# Reshaping a minibinder against a Dickeya peptidase C39-like domain

The starting design is a 64-residue minibinder that rests two helices, a strand and a loop against its target, a peptidase C39-like domain-containing protein from Dickeya. All structures and binding outcomes here are predictions, with no experiments behind them.

Target sequence: MPNVFAQYTEKQPFGSESCGAFSLAALINARNAGPLNSPTGSNIYSEVIHKQSSLPVGYPPLFKGSDPRSLPSTLVALGIARGFACAQVTHTSAVPAALAPLIPAEITLIGTTASVQEKETYKLQDLLGSNGYYLALVDEGNHWIAIVRDASGLYAYDPANGSSGTATVTDNDITGAVSHTFSGVLIHFAA

Starting binder: MLTENERAIARARRYKRRFDRYARRAIRRGEPIELPGEGYDAEAVYRELREFMDNLIAELEAQQ

Predicted starting complex, target first:
Amino acid sequence: MPNVFAQYTEKQPFGSESCGAFSLAALINARNAGPLNSPTGSNIYSEVIHKQSSLPVGYPPLFKGSDPRSLPSTLVALGIARGFACAQVTHTSAVPAALAPLIPAEITLIGTTASVQEKETYKLQDLLGSNGYYLALVDEGNHWIAIVRDASGLYAYDPANGSSGTATVTDNDITGAVSHTFSGVLIHFAA
Amino acid sequence: MLTENERAIARARRYKRRFDRYARRAIRRGEPIELPGEGYDAEAVYRELREFMDNLIAELEAQQ
């Protein structure tokens, strides 16, 4: 079968921090057989803003306010609310050291809504080896992309430009229809 | 045998040690600490995020 994202061409607004929300919306649309853009990336971003308005004290301002970056805990919760099950969050040694203080706080916020694993030694290709729906933190923690593995292959969607297609994984590089470097946080929703 | 709470504390301390090493090196070299999309004064970032992690650890210890 062709690229599961082929008809999902939404693009996050220029300059916005909504990449996680648009990537999650892309996964929801890829899983559903129904009408496209139900939800839109903007619909999901409104939910991110609302959910992150009550973050614990001490989270950096980057994750708060009217244009917050998406946290893994938020994306997990919103994905489950939209019908995904069996969520797993993987934290690897590729997490930028500047973001390390957030990881234990995020694991606490995730709680029992997803399984959590930590991988010091890993191959990204192996982490992406099961069929399902993924959100990957990329580019030193600056961006999120969506990835789907199914029987026909591995496909990625980049909310920055709305591009999608076949992806290739080499070490931490995700290339092909996109061009990004994995930054140590992977959310997996089972197929 | 560690309880789930003791495992959470040990994890938080492990990430704190990793961040402490990184931040102290950045301060020594006069380099900023970059939170995604922004460069920040390394001493200010270290103080604030270290306090954030210390508060998390204290909260977890209080739950034991």

The binder's helices flank the target helix that begins at A97. Binder R11, R14 and Y15 meet target E118, while the binder loop at P36 lies against target L99, G141 and N142.

## 1. Positions 15, 33 and 53

Problem: Binder Y15 touches target A100, I103 and P104 and hydrogen-bonds to E118; binder I33 grazes A98, and M53 meets P101. Are Y to M at position 15, I to M at 33 and M to V at 53 a predicted upgrade?

Solution: No, a steep downgrade. No reliable pose emerges. Losing the tyrosine's ring and hydroxyl may matter, but no mutation is isolated.

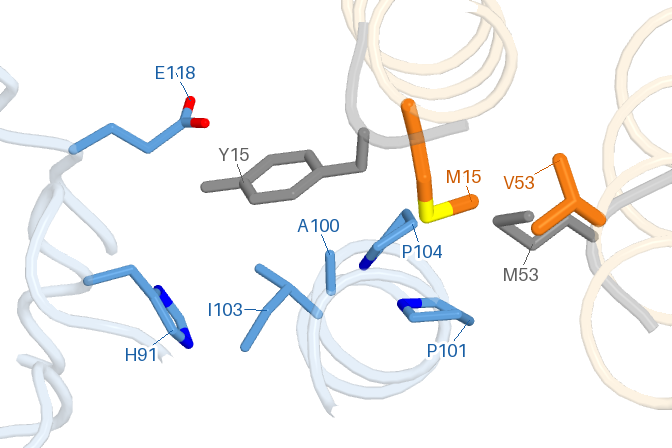
Y to M at 15 and M to V at 53, overlaid on the earlier pose near target P101, P104 and E118 (old side chains gray, new orange, target blue). Each close-up shows one of several predicted models, with close polar atoms joined by dashes; some don't hold up in repeat predictions, and the text doesn't count them.

## 2. Positions 39 and 40

Problem: Binder G39 and Y40 make no lasting target contact. Is modelled binding worse or better with G to D at position 39 and Y to L at 40?

Solution: Better, and this becomes the baseline, the design that later mutations build on. Neither new residue holds the target, so their contacts do not explain the gain.

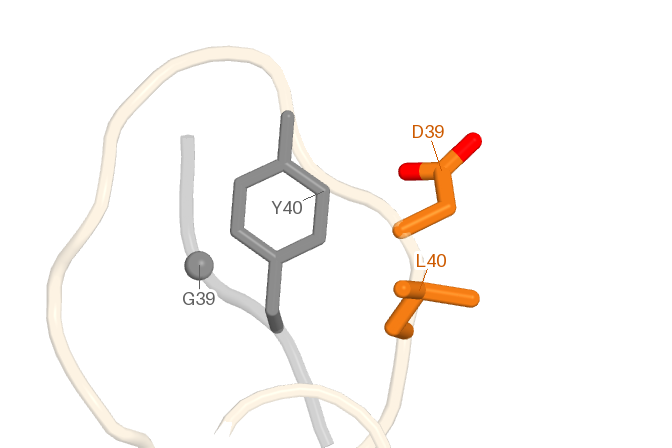
G to D at 39 and Y to L at 40, with no target residue nearby.

## 3. Positions 4, 34 and 35

Problem: Binder E4 has no stable contact, E34 brushes target A98, and L35 now meets target P60. E to P at position 4, E to G at 34 and L to P at 35 would impair predicted recognition. True?

Solution: True, severely. P35 only grazes target L62, and binder R18, F19 and P36 lose contacts. Glycine and proline may unsettle the strand.

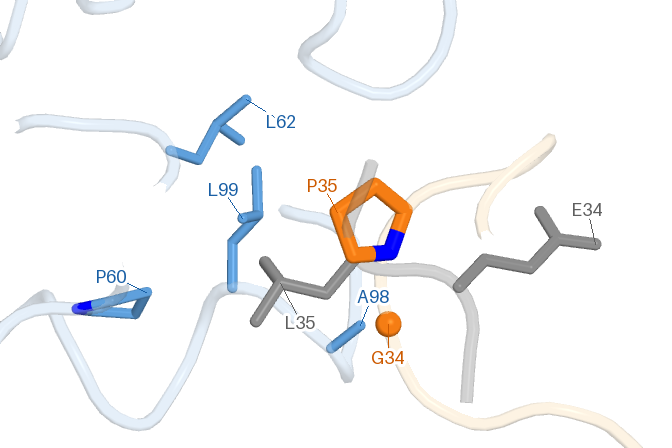
E to G at 34 and L to P at 35, near target P60, L62 and A98.

## 4. Positions 22 and 36

Problem: Binder Y22 covers target A97 and A98, and P36 meets target L62 and R69. Would Y to I at position 22 and P to W at 36 leave computed binding unaffected?

Solution: No, it drops sharply. W36 adds contacts with target F63, L99 and G141, while I22 loses A98. The missing tyrosine ring or tryptophan's bulk could be responsible.

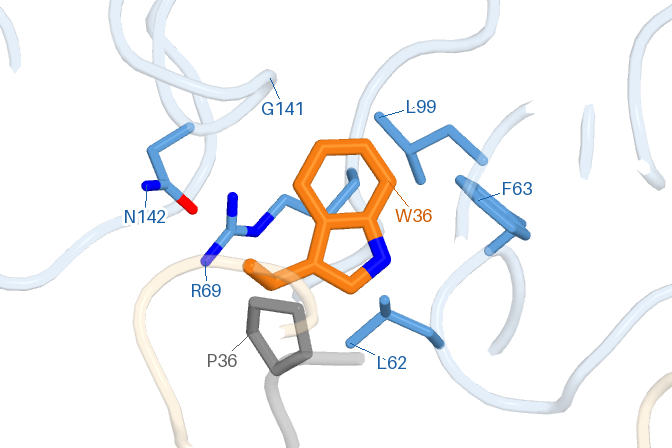
P to W at 36, among target L62, F63, R69 and L99.

## 5. Position 12

Problem: Binder A12 sits against target P104. Is A to P at position 12 an upgrade over the baseline?

Solution: No, a large predicted downgrade. The contact survives, but proline lacks the backbone hydrogen that helices rely on and probably strains the first helix.

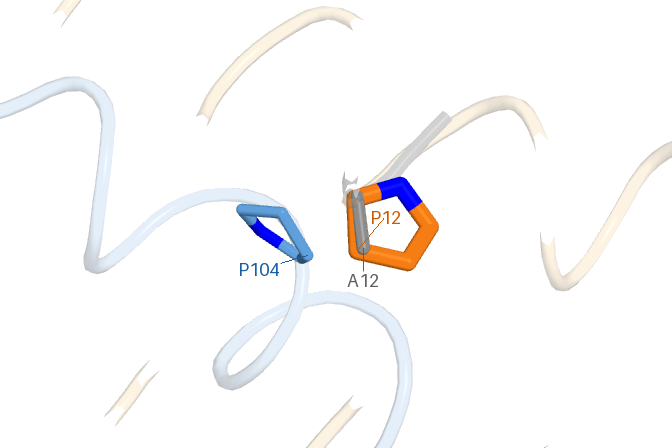
A to P at 12, beside target P104.

## 6. Positions 11 and 15

Problem: Binder R11 touches target I107 and forms a salt bridge with E118, also Y15's hydrogen-bond partner. Is predicted binding worse or better with R to L at position 11 and Y to E at 15?

Solution: Much worse. The pose shifts, both new residues touch target I107, and binder R18 replaces R14 in pairing with E118. Removing a positive charge and adding a negative one likely suits that glutamate poorly.

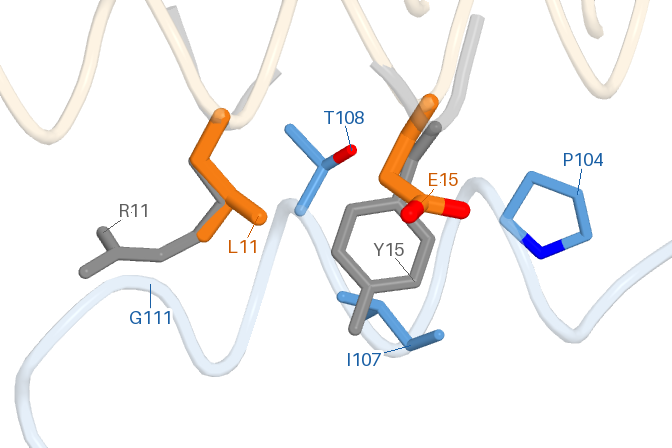
R to L at 11 and Y to E at 15, near target P104, I107 and G111.

## 7. Positions 12 and 14

Problem: Binder A12 contacts target P104, and R14 pairs with target E118. A to L at position 12 and R to I at 14 would impair modelled recognition. True?

Solution: True, greatly. The binder has no dependable placement. Leucine may crowd P104, and isoleucine cannot supply the salt bridge.

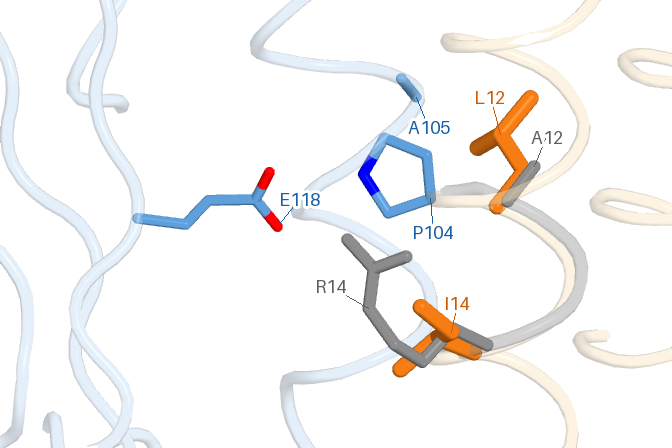
A to L at 12 and R to I at 14, overlaid on the earlier pose near target P104 and E118.

## 8. Position 36

Problem: Binder P36 rests on target L62 and R69. Would P to M at position 36 leave binding unaffected?

Solution: No, predicted binding rises, and M36 joins the baseline. It touches target F63, R69, L99 and G141, with a backbone hydrogen bond to R69, while binder L35 and L49 gain contacts. Flexible, nonpolar methionine probably fills this patch and lets its neighbours settle.

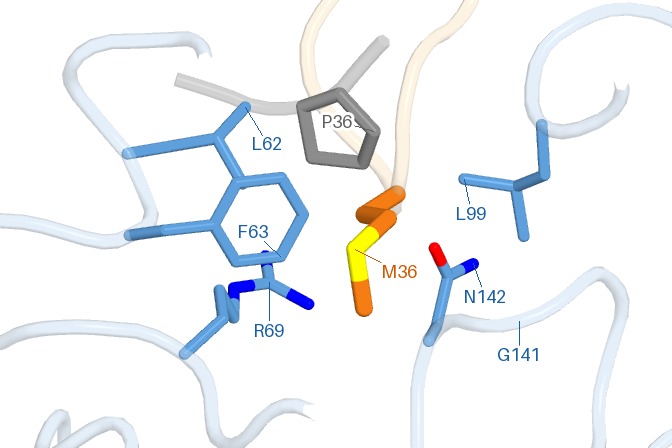
P to M at 36, among target F63, R69, L99 and G141.

## 9. Position 52

Problem: Binder F52 nestles against target G58, Y59, L102 and A105. Is F to Y at position 52 a computed upgrade?

Solution: No, a downgrade. Y52 touches only target G58 and P101, and binder L35, L49 and L56 lose contacts. The added hydroxyl seems to fit this largely nonpolar site poorly.

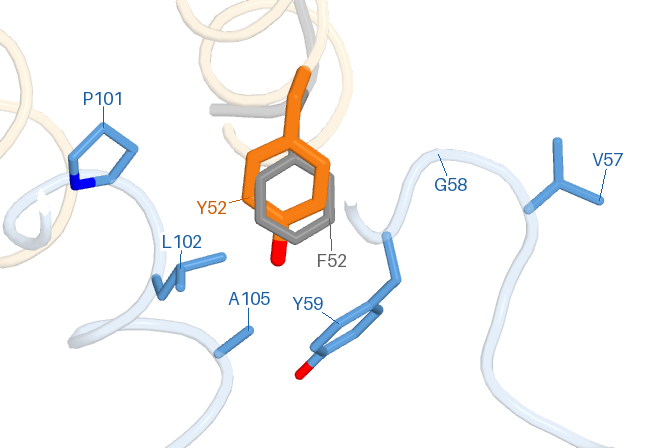
F to Y at 52, near target G58, Y59, P101 and L102.

## 10. Positions 34, 35 and 36

Problem: Binder E34 skims target A98 and N142, while L35 and M36 cover the patch around target L99. Is expected binding worse or better with E to V at position 34, L to W at 35 and M to K at 36?

Solution: Far worse. The binder docks differently, with W35 on target Q12, F14, G15 and A160, and K36 on A160. Added bulk and charge may spoil the original fit.

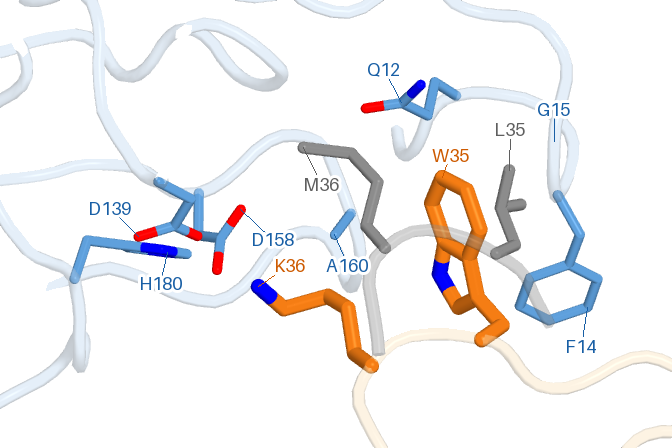
L to W at 35 and M to K at 36, near target Q12, F14 and A160.

## 11. Positions 19, 37 and 49

Problem: Binder F19 and L49 share target P101, and G37 makes a backbone hydrogen bond to target N142. F to L at position 19, G to F at 37 and L to I at 49 would impair predicted recognition. True?

Solution: True, badly, and no trustworthy pose remains. The loop may need glycine's flexibility, or the packing around P101 may suffer.

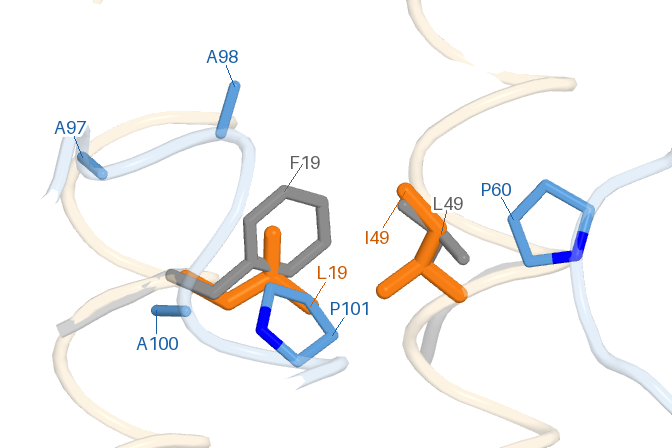
F to L at 19 and L to I at 49, overlaid on the earlier pose near target P60, A98 and P101.

## 12. Positions 11 and 36

Problem: Binder R11 pairs with target E118, and M36 lies against target F63 and L99. Would R to W at position 11 and M to E at 36 leave modelled binding unaffected?

Solution: No, it falls steeply, leaving the pose uncertain. A lost salt bridge and a charge on a mostly nonpolar patch are both plausible causes.

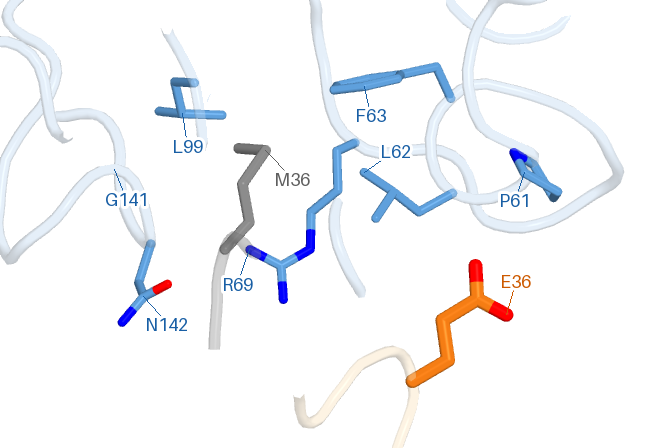
M to E at 36, overlaid on the earlier pose near target F63, R69 and L99.

## 13. Positions 49, 52 and 53

Problem: Binder L49 and M53 touch target P101, and F52 contacts target G58, Y59, L102 and A105. Are L to F at position 49, F to H at 52 and M to L at 53 an upgrade?

Solution: No, a major predicted downgrade. F49 adds target L102 and L53 adds P104, but H52 keeps only G58. Lost packing at 52 is a likely contributor, echoing trial 9.

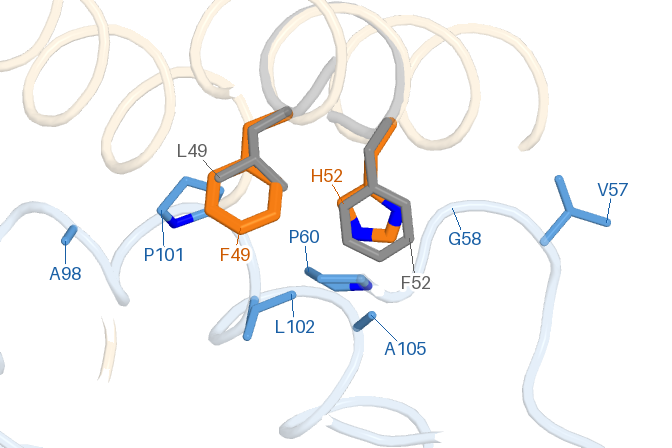
L to F at 49 and F to H at 52, near target G58, P101 and L102.

## 14. Position 56

Problem: Binder L56 leans on target P104 and A105. Is computed binding worse or better with L to H at position 56?

Solution: Neither; it is about unchanged, and the baseline keeps leucine. H56 retains those contacts and hydrogen-bonds to target T108 and the P104 backbone. The cost of shedding water from polar groups may offset these bonds.

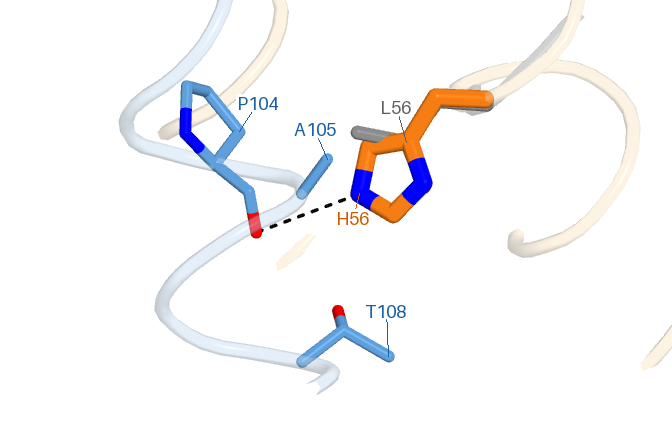
L to H at 56, beside target P104, A105 and T108.

## 15. Positions 26, 45 and 56

Problem: Binder A26 and V45 lack persistent target contacts, while L56 meets target P104 and A105. A to Q at position 26, V to T at 45 and L to H at 56 would impair recognition. True?

Solution: Not true; predicted recognition improves, and all three enter the baseline. H56 bonds as before, while Q26 and T45 form no lasting contacts. Since H56 alone is neutral, the gain probably needs one or both of the others, though contacts do not show why.

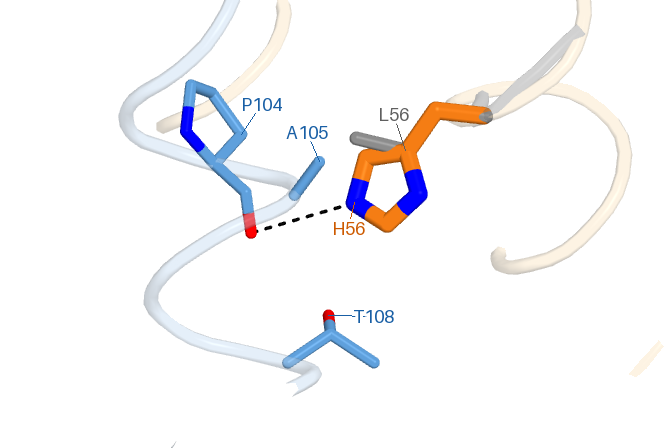
L to H at 56 in this combination, beside target P104, A105 and T108.

## 16. Positions 18 and 22

Problem: Binder R18 hydrogen-bonds to the target backbone at S93 and V95, and Y22 covers target A97 and A98. Would R to I at position 18 and Y to V at 22 leave predicted binding unaffected?

Solution: No, it drops heavily. I18 loses hold of the target, and V22 just brushes A97. Both replacements seem too short, and isoleucine's side chain cannot hydrogen-bond.

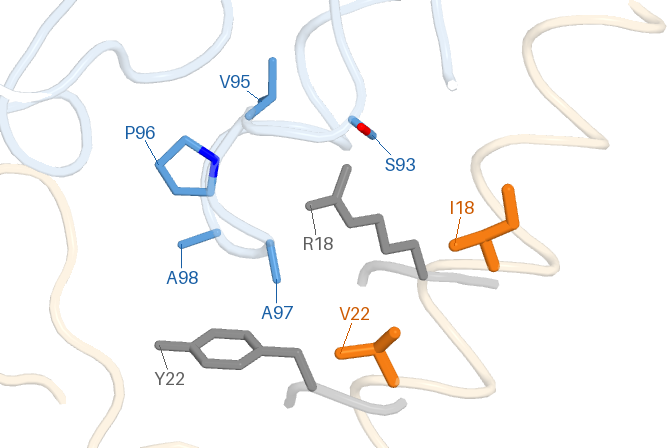
R to I at 18 and Y to V at 22, near target S93, V95 and A97.

## What the target wants

The best design comes from trial 15 and is predicted to bind far better than the start. It carries the new residues Q26, M36, D39, L40, T45 and H56.

Final binder: MLTENERAIARARRYKRRFDRYARRQIRRGEPIELMGEDLDAEATYRELREFMDNHIAELEAQQ

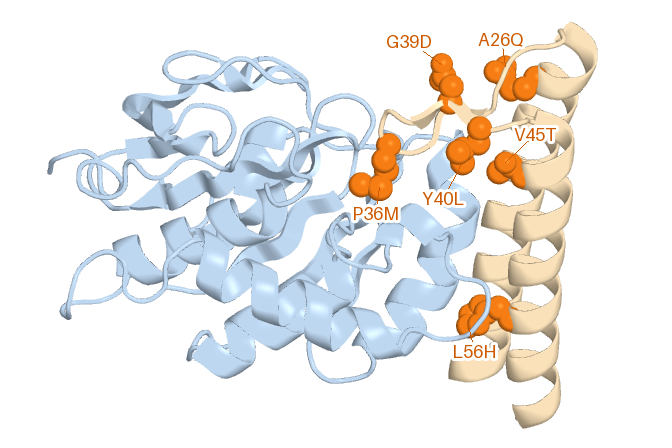
The final complex, with the target pale blue, the binder pale orange and mutated side chains as orange spheres.

The predictions favor nonpolar packing around the target helix from A97 to A105, supplied by binder Y15, F19, Y22, L35, L49, F52 and M53. Alongside it, they favor arginines at 11 and 14 and tyrosine at 15 facing target E118, and arginine at 18 reaching the target backbone. Most of this evidence comes from grouped mutations.

Single mutations speak more directly, favoring methionine over proline at binder position 36, phenylalanine over tyrosine at 52, and alanine over proline at 12. Position 56 accepts leucine or histidine, and positions outside the interface can also matter. The predictions argue against combinations that remove E118's partners, shorten 18 and 22, or put large aromatics or charges at 35 to 37.